# Designing an antibody Fv against a Spirochaetaceae DUF493 domain-containing protein

Target (residues unprefixed below): MKQELQFPLIYDLRVIYGGVATEGISKITRLLKDLSIECCNEVIKPGGKPNLSRLAFSITLISKEQMDSLYSNLNSVPGIKWAT

Starting Fv (H: heavy, L: light, each numbered sequentially): VH: QVQLQQSGAELVRPGTSVKMSCKAAGYTFTNYDIGWIKQRPGHGLEWIGDIYPGTGAINYNEKFKVKATLTADTSSVTAYMQLSSLTSEDSAIYYCTRVDLATLGYWGQGTLVTVSA VL: DIVMTQSPSSLAMSVGQKVTLSCKSSQSLSIFGGGYNFLAWYQQKPGQSPKMLVYFASTRYSGVPDRFIGSGSGTDFTLTISSVQAEDLADYFCQQTYSPNLTFGAGTKLELK

Predicted structure:
């Protein structure tokens, strides 16, 4: 079945970062700003380790193009081990 | 061009350890995870864990947390995996991969480990 | 862990035939209300390391022939080879990338008659 997306779309972007949490937050919020993606909340989740942070970002996506740009650019941020 | 060159085949005895290598080339080693995959005939593929050489951060599959030890040496641009307390269940081909979000597009050629009495 | 179930386990086909391989996950691999699906397909030829064919369920990896078509969403995914070639003799694996605990299907072996 074909999926139909409705924008704006509010999403909880979840990230595992291979470093300290504040560094990961800084890199990802800069990326979001560079892509003109609105972010209203950054969260450090429990269960991290010294060099393995669990992060979440409340973002608003306004188009499919912006969504595709996000995932293509997340791959180029050093230290992101996983994101969904 | 991205390349991952793995060390040669190992024939080892039960109860011993083995350490294999994965030498990277063609990209910035500290910017990407190196993942490790086990393949036994008839058992498919199993993810062992991954290491981020930029910080040494490691994520293990719980099943392999005691069996495998992942390290990386940025000066030699090489990732390593050590397997301990070897049994016949550890006989397999082990691959290293460069892991990023959407792709595991770069695989080493594999290291065959044979555990024989 | 997310269990990945592939079917059939093996399949024999003639050159030129259409092949459809199934991969099912024990939970949804979708985000954005089904807009993105975190499922990859790999091909492994005898004696070689795996090669990526498809990621995000339906995006063909660079250099992969157009005959390889990924589709599906949620828990049900397919890889279709629209016209099988002799060089397509291989094992095919699906993999979920939705959870950081990466898991693979057991594979489908494609044999040529």
């Amino acid at each position: 079945m074909k999926q139909e997306l409705q924008f704006p779309l509010i999403y909880d972007l979840r990230v595992i970062y291979g470093g300290v949490a504040t560094e990961g937050i800084s890199k990802i919020t800069r990326l979001l700003k560079d892509l003109s993606i609105e972010c209203c909340n950054e969260v450090i989740k429990p269960g991290g380790k010294p060099n393995l942070s669990r992060l979440a970002f409340s973002i608003t996506l306004i188009s499919k193009e912006q969504m595709d740009s996000l995932y293509s650019n997340l791959n180029s941020v050093p230290g992101i081990k996983w994101a969904t | 061009q991205v390349q991952l060159q793995q060390s040669g085949a190992e024939l080892v005895r039960p109860g011993t350890s083995v350490k294999m290598s994965c030498k990277a080339a063609g990209y910035t080693f500290t910017n990407y995870d190196i993942g490790w995959i086990k393949q036994r005939p008839g058992h498919g593929l199993e993810w062992i864990g991954d290491i981020y050489p930029g910080t040494g951060a490691i994520n293990y599959n719980e099943k392999f947390k005691v069996k495998a030890t992942l390290t990386a040496d940025t000066s030699s641009v090489t990732a390593y995996m050590q397997l301990s307390s070897l049994t016949s269940e550890d006989s397999a081909i082990y691959y290293c991969t460069r892991v990023d979000l959407a792709t595991l597009g770069y695989w080493g050629q594999g290291t065959l480990v044979t555990v024989s009495a | 862990d997310i269990v990945m179930t592939q079917s059939p386990s093996s399949l024999a086909m003639s050159v030129g035939q259409k092949v459809t391989l199934s991969c099912k996950s024990s939970q949804s691999l979708s985000i954005f209300g089904g807009g993105y699906n975190f499922l990859a397909w790999y091909q492994q030829k005898p004696g070689q390391s795996p090669k990526m064919l498809v990621y995000f369920a339906s995006t063909r990896y660079s250099g992969v022939p157009d005959r390889f078509i990924g589709s599906g969403s949620g828990t049900d995914f397919t890889l279709t080879i629209s016209s099988v070639q002799a060089e397509d003799l291989a094992d095919y694996f699906c993999q979920q990338t939705y959870s950081p605990n990466l898991t693979f299907g057991a594979g489908t072996k494609l044999e040529l008659k």

All structures, and the effect of every sequence change, were computed rather than measured.

Design 1. H:A102->L replaced a CDR-H3 alanine with no consistent contact, and L:Y98->W a CDR-L3 tyrosine that hydrogen-bonded to R14 and the W82 backbone and lay against T84. Predicted affinity fell sharply. No reliable pose emerged, so the contacts could not explain the loss.

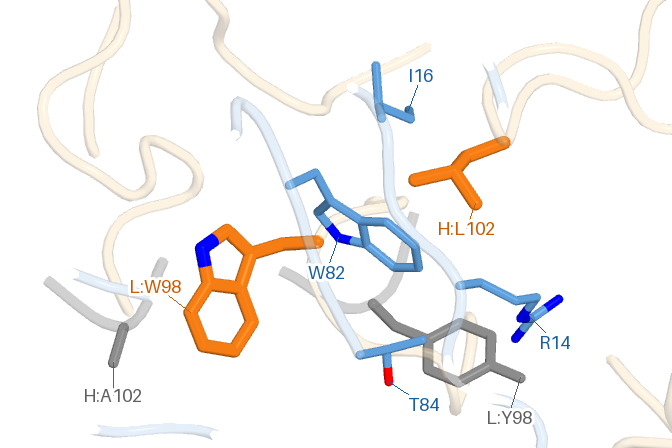
H:A102->L and L:Y98->W near R14, W82 and T84, with old side chains gray, new ones orange and target residues blue. Here and below, any dashes link polar atoms that lie close in one sampled model; the text follows the consensus of the predictions, so the two can differ.

Design 2. Two substitutions came in CDR-L1: L:G33->F, where glycine grazed Q3, and L:Y36->R, where tyrosine rested on helix residues M67, D68 and Y71 and hydrogen-bonded to D68. The pair was predicted to weaken binding. Phenylalanine reached K2 and Q3, while arginine formed a salt bridge with D68 and kept Y71. These gains may not have repaid losing M67 and the H:L101 backbone bond to N75.

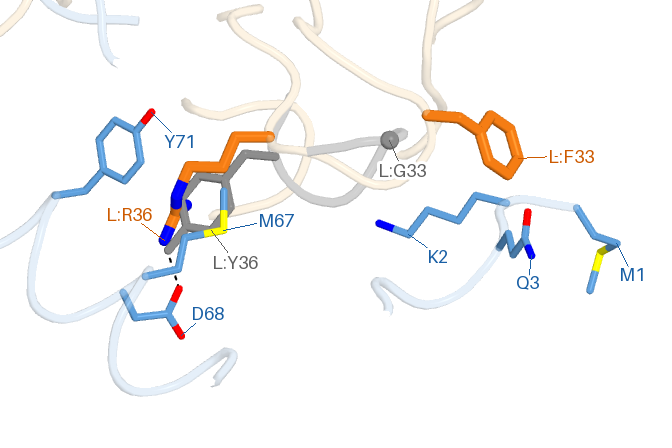
L:G33->F and L:Y36->R with K2, Q3, M67, D68 and Y71.

Design 3. H:T55->Y changed a CDR-H2 threonine that nestled against G18 and N51, hydrogen-bonding to the G18 backbone. It ranked lower. Tyrosine stretched to G19 and bonded to E23, keeping a backbone bond to N51 but losing the one to G18. Threonine's short hydroxyl probably suited this loop better.

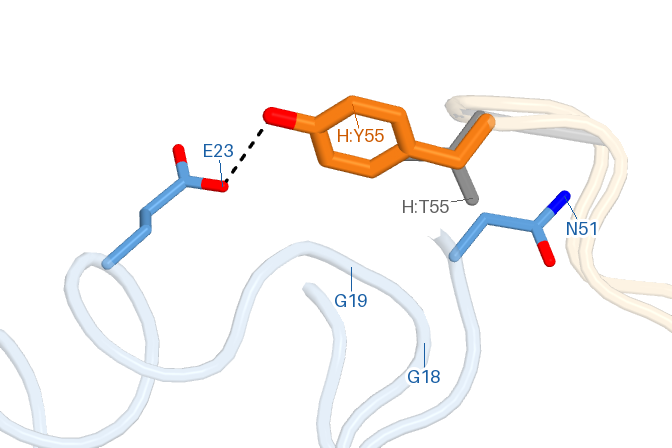
H:T55->Y beside G18, G19, E23 and N51.

Design 4. H:N31->G removed a side chain that touched P78, and L:Y36->K swapped the tyrosine on M67, D68 and Y71 for lysine. This was predicted to be strongly deleterious, and the pose became uncertain. Both designs that put a positive charge opposite D68 had now lost, hinting that the ring mattered, though each carried another substitution.

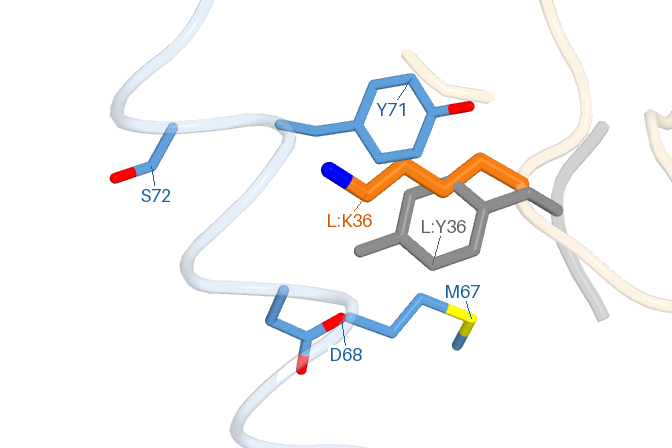
L:Y36->K laid onto the earlier pose, with M67, D68 and Y71.

Design 5. L:F38->I altered a phenylalanine lying against Y71 and T84. Predicted affinity was lower. The antibody adopted a different pose, with isoleucine touching W82 instead. A flat ring may have been needed to span the helix and the target's last strand.

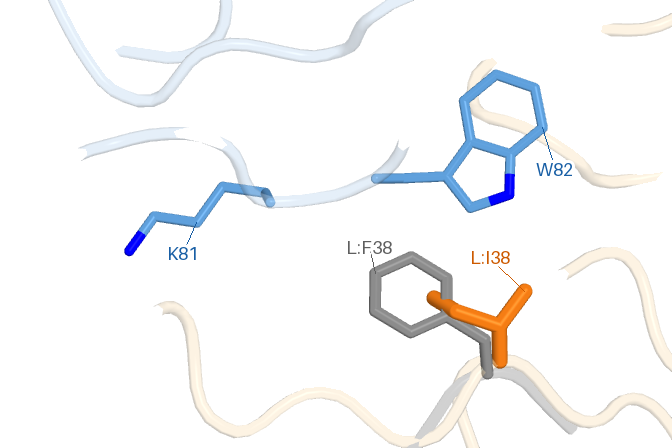
L:F38->I with K81 and W82, the old binder laid onto the new pose.

Design 6. H:A102->Y enlarged the idle CDR-H3 alanine, and L:S99->L replaced a serine that skimmed W82. Predicted affinity rose, and this became the incumbent. Tyrosine settled against Y71 and A83 and hydrogen-bonded to the A83 backbone, while leucine still only skimmed W82. H:L101 gained I80, and L:T97 lost its backbone bond to W82. The contacts pointed to tyrosine, although the pairing left the credit uncertain.

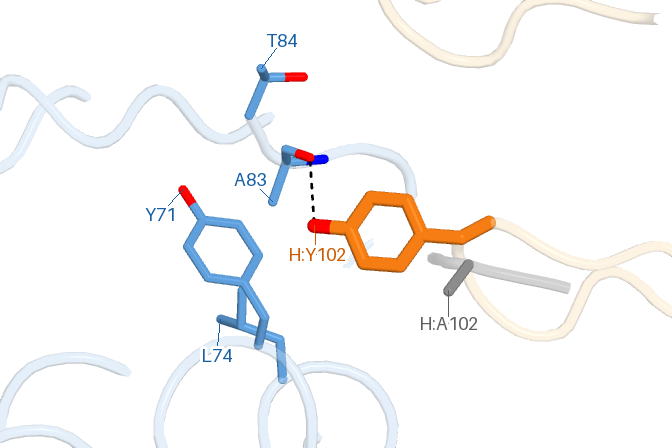
H:A102->Y among Y71, L74, A83 and T84.

Design 7. L:G35->E added an acid in CDR-L1, where glycine had no lasting contact. The substitution was predicted to strengthen binding and was carried forward. Glutamate formed salt bridges with K2 and K64 and leaned on L5, which L:F32 released. L:G33 also gained a backbone-to-backbone bond with Q3. The negative charge likely helped tether the target's N-terminal loop beside its helix.

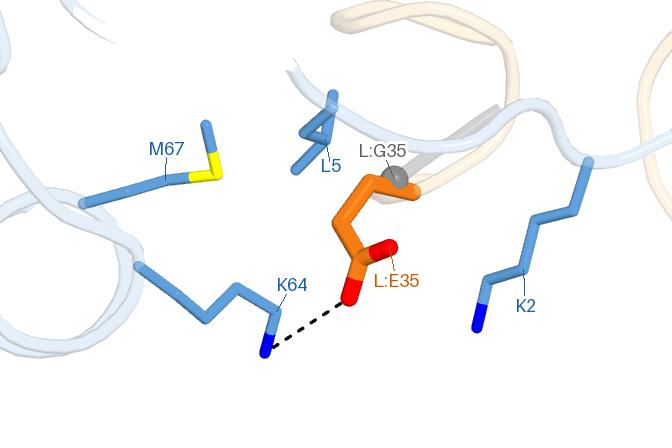
L:G35->E with K2, L5, K64 and M67.

Design 8. H:Y102->E exchanged the tyrosine on Y71 and A83 for an acid. Predicted affinity dropped steeply, with no dependable pose. Glutamate lacks the ring and cannot ordinarily donate a hydrogen bond, and burying its charge in this largely nonpolar spot was probably costly.

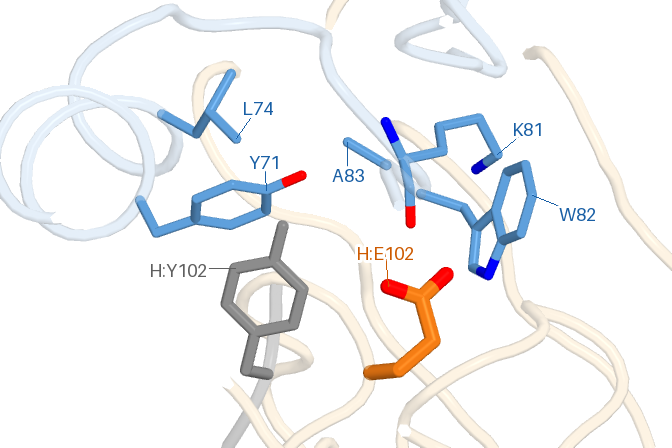
H:Y102->E laid onto the earlier pose, with Y71, L74, W82 and A83.

Design 9. H:Y102->I revisited that tyrosine, while L:Y98->F removed the hydroxyl from a residue that now held the W82 backbone and T84 but no longer R14. The design ranked far lower. Isoleucine found no stable contact, whereas phenylalanine kept its predecessor's partners and added a backbone bond to T84. The L:G33 bond to Q3 also disappeared. Alongside the leucine and glutamate results, this suggested that H:102 needed tyrosine's reach and hydroxyl, beyond mere hydrophobicity.

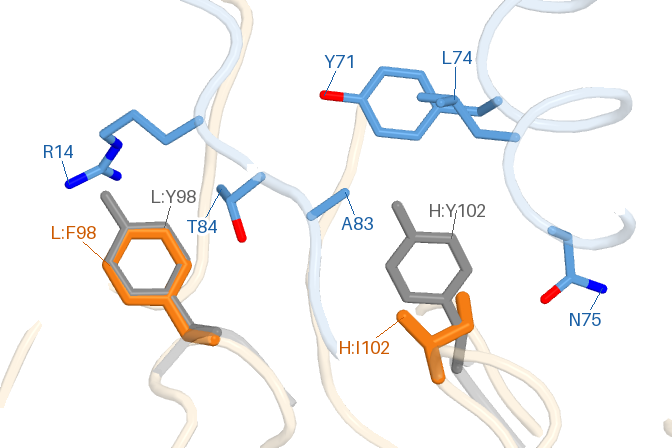
H:Y102->I and L:Y98->F near R14, Y71, A83 and T84.

Design 10. H:Y52->Q replaced a CDR-H2 ring that covered G18 and G79 and hydrogen-bonded to the G79 backbone. It was predicted to be neutral, and the incumbent stayed. Glutamine merely brushed K81, so the tyrosine's contacts apparently contributed little.

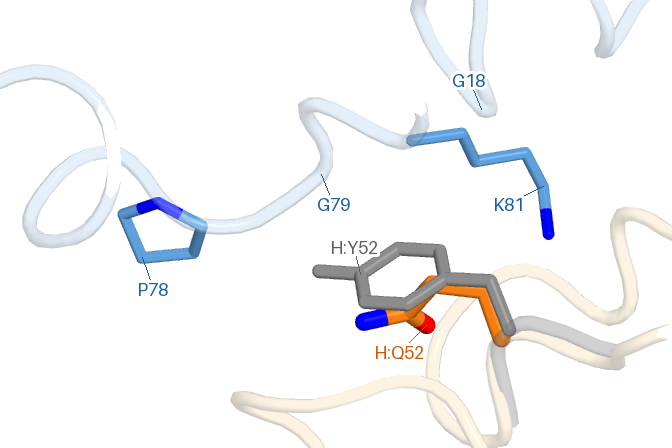
H:Y52->Q near G18, P78, G79 and K81.

Design 11. L:G33->D changed the glycine whose backbone bonded to Q3, and L:P100->H the proline seated on I16 and W82. Together they were predicted to weaken binding greatly. The pose shifted, neither new residue kept a contact, and H:N31 left P78. Losing either glycine's flexibility or proline's compact nonpolar fit could have been responsible.

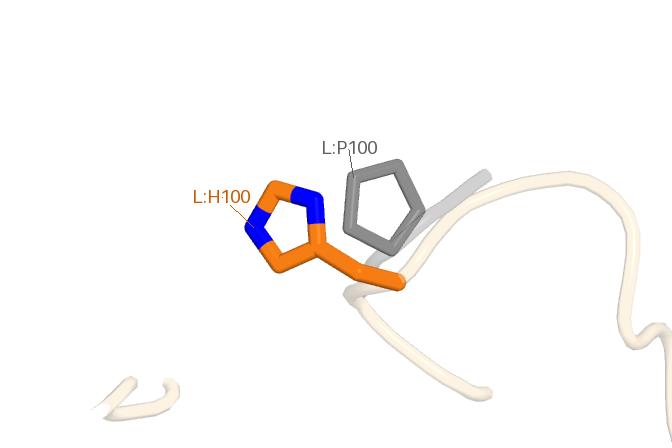
L:P100->H, with the old binder laid onto the new pose and no target residue near enough to draw.

Design 12. H:G56->L added bulk at a glycine on the fringe of N51. Predicted affinity was about the same, and glycine was kept. Leucine made only the same glancing contact, suggesting that it had little to grip.

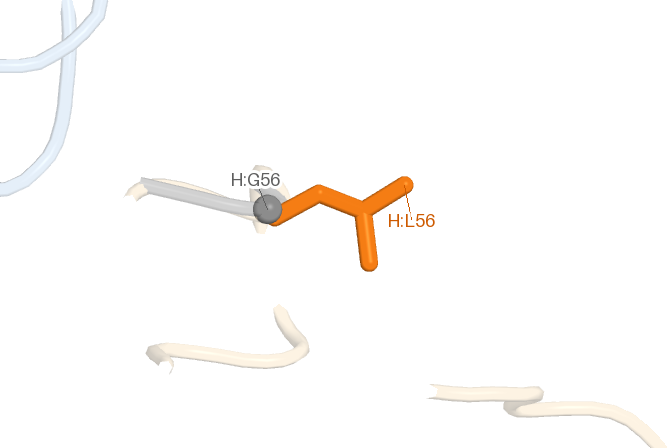
H:G56->L, with no target residue near enough to draw.

Design 13. H:Y52->E put an acid in place of the ring over G18 and G79, and L:Y98->N shortened the residue on W82 and T84. Predicted affinity was much lower. Glutamate formed a salt bridge with K81, but H:D50 lost its own, and H:T55 lost its bond to G18. Asparagine kept the W82 backbone bond without touching T84. Since glutamine had been tolerated at H:52, competition between acids or the missing L:Y98 ring seemed likelier causes than removal of the H:Y52 ring.

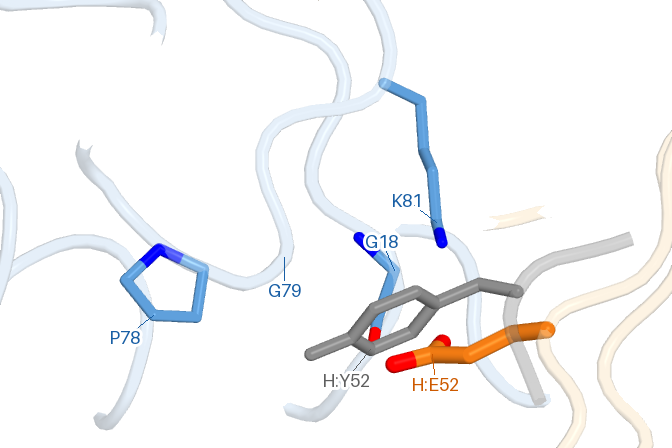
H:Y52->E near G18, P78, G79 and K81.

Design 14. H:I51->W enlarged a residue at the edge of K81, and H:A57->N replaced an alanine tucked against G18 and N51, its backbone bonded to K81. The combination was predicted to be deleterious. Tryptophan made no sustained contact. Asparagine traded G18 for L52 and hydrogen-bonded to K81, while H:D33 stopped packing against that lysine. The extra bulk may have unsettled CDR-H2.

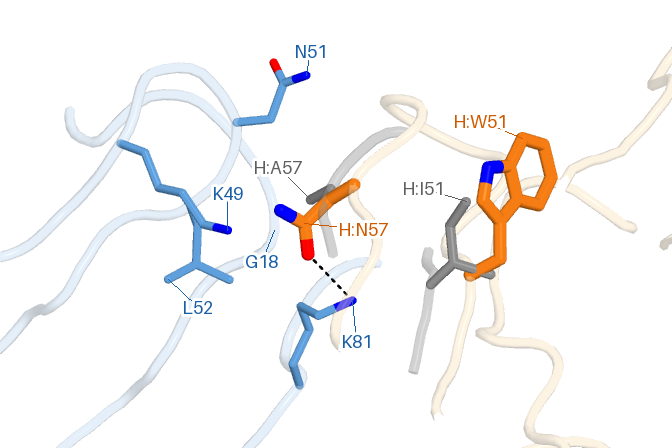
H:I51->W and H:A57->N with G18, N51, L52 and K81.

Design 15. H:L101->P changed a leucine that lay among L74, N75, I80 and W82, with a backbone bond to N75. L:F32->L shrank a ring surrounded by L9, Y11, L61, M67 and Y71. Predicted affinity fell a long way. Proline, which has no backbone NH, lost the bond and touched only N75, while leucine retained just Y11 and M67. Both hydrophobic sites were probably underfilled, though their shares of the loss could not be separated.

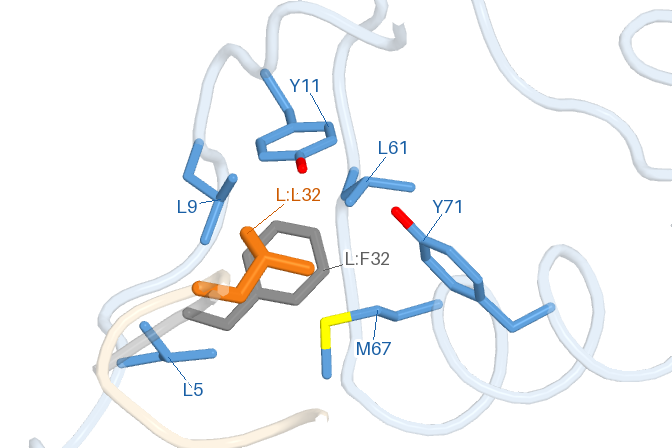
L:F32->L among L9, Y11, L61, M67 and Y71.

Design 16. In CDR-H1, H:Y32->N replaced a tyrosine that grazed N75, and H:D33->I an aspartate that packed and formed a salt bridge with K81. The pair was predicted to be beneficial and became the incumbent. Asparagine had no regular partner, while isoleucine lay along K81. H:N59 gained L52, but H:N31 lost P78 and H:Y52 its bond to G79. With H:D50 still balancing the charge, a nonpolar neighbor may have suited the lysine's hydrocarbon stem, though neither substitution was tested alone.

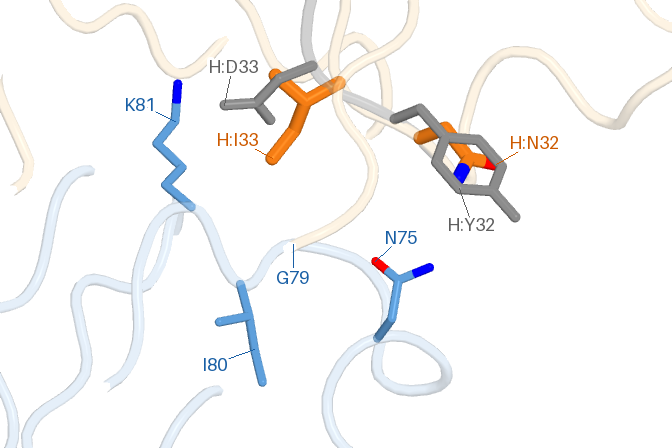
H:Y32->N and H:D33->I near N75, G79, I80 and K81.

Design 16 was the best overall, with a confidently modelled interface and far higher predicted affinity than the start. It carried H:Y32->N, H:D33->I, H:A102->Y, L:G35->E and L:S99->L.

Final Fv: VH: QVQLQQSGAELVRPGTSVKMSCKAAGYTFTNNIIGWIKQRPGHGLEWIGDIYPGTGAINYNEKFKVKATLTADTSSVTAYMQLSSLTSEDSAIYYCTRVDLYTLGYWGQGTLVTVSA VL: DIVMTQSPSSLAMSVGQKVTLSCKSSQSLSIFGGEYNFLAWYQQKPGQSPKMLVYFASTRYSGVPDRFIGSGSGTDFTLTISSVQAEDLADYFCQQTYLPNLTFGAGTKLELK

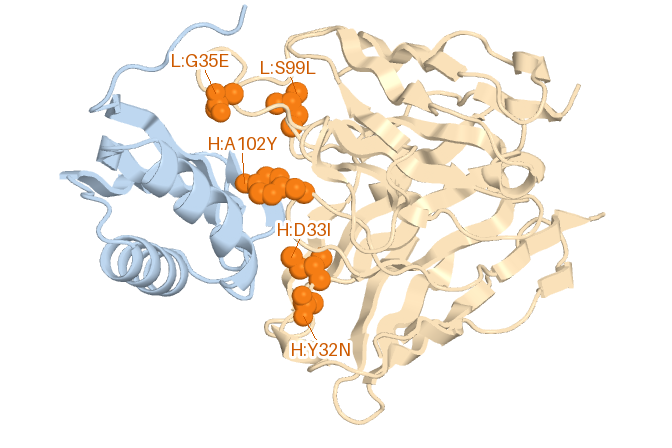
The final complex, with the target pale blue, the binder pale orange and side chains that differ from the start as orange spheres.

The predictions favored aromatic side chains around the target's Y71: H:Y102 reaching the A83 backbone, L:F38 spanning to T84, and L:Y36 covering M67 while bonding to D68. They also favored keeping L:F32 in the hydrophobic patch around Y11 and M67, and H:L101, L:Y98 and L:P100 around W82, although the evidence for these and for L:Y36 came from paired substitutions.

Charge was favored in specific places: glutamate at L:35 between K2 and K64, and a single acid, H:D50, at K81, with nonpolar H:I33 alongside. The G18 and N51 loops appeared to prefer small residues such as H:T55 and H:A57, while H:52 tolerated glutamine and H:56 leucine.

The predictions argued against an acid at H:102 or a large ring at H:55 and, less certainly, against crowding K81 with acids or trading the rings near Y71 for aliphatic or basic side chains. A new salt bridge was no guarantee of higher predicted affinity when existing contacts were lost along the way.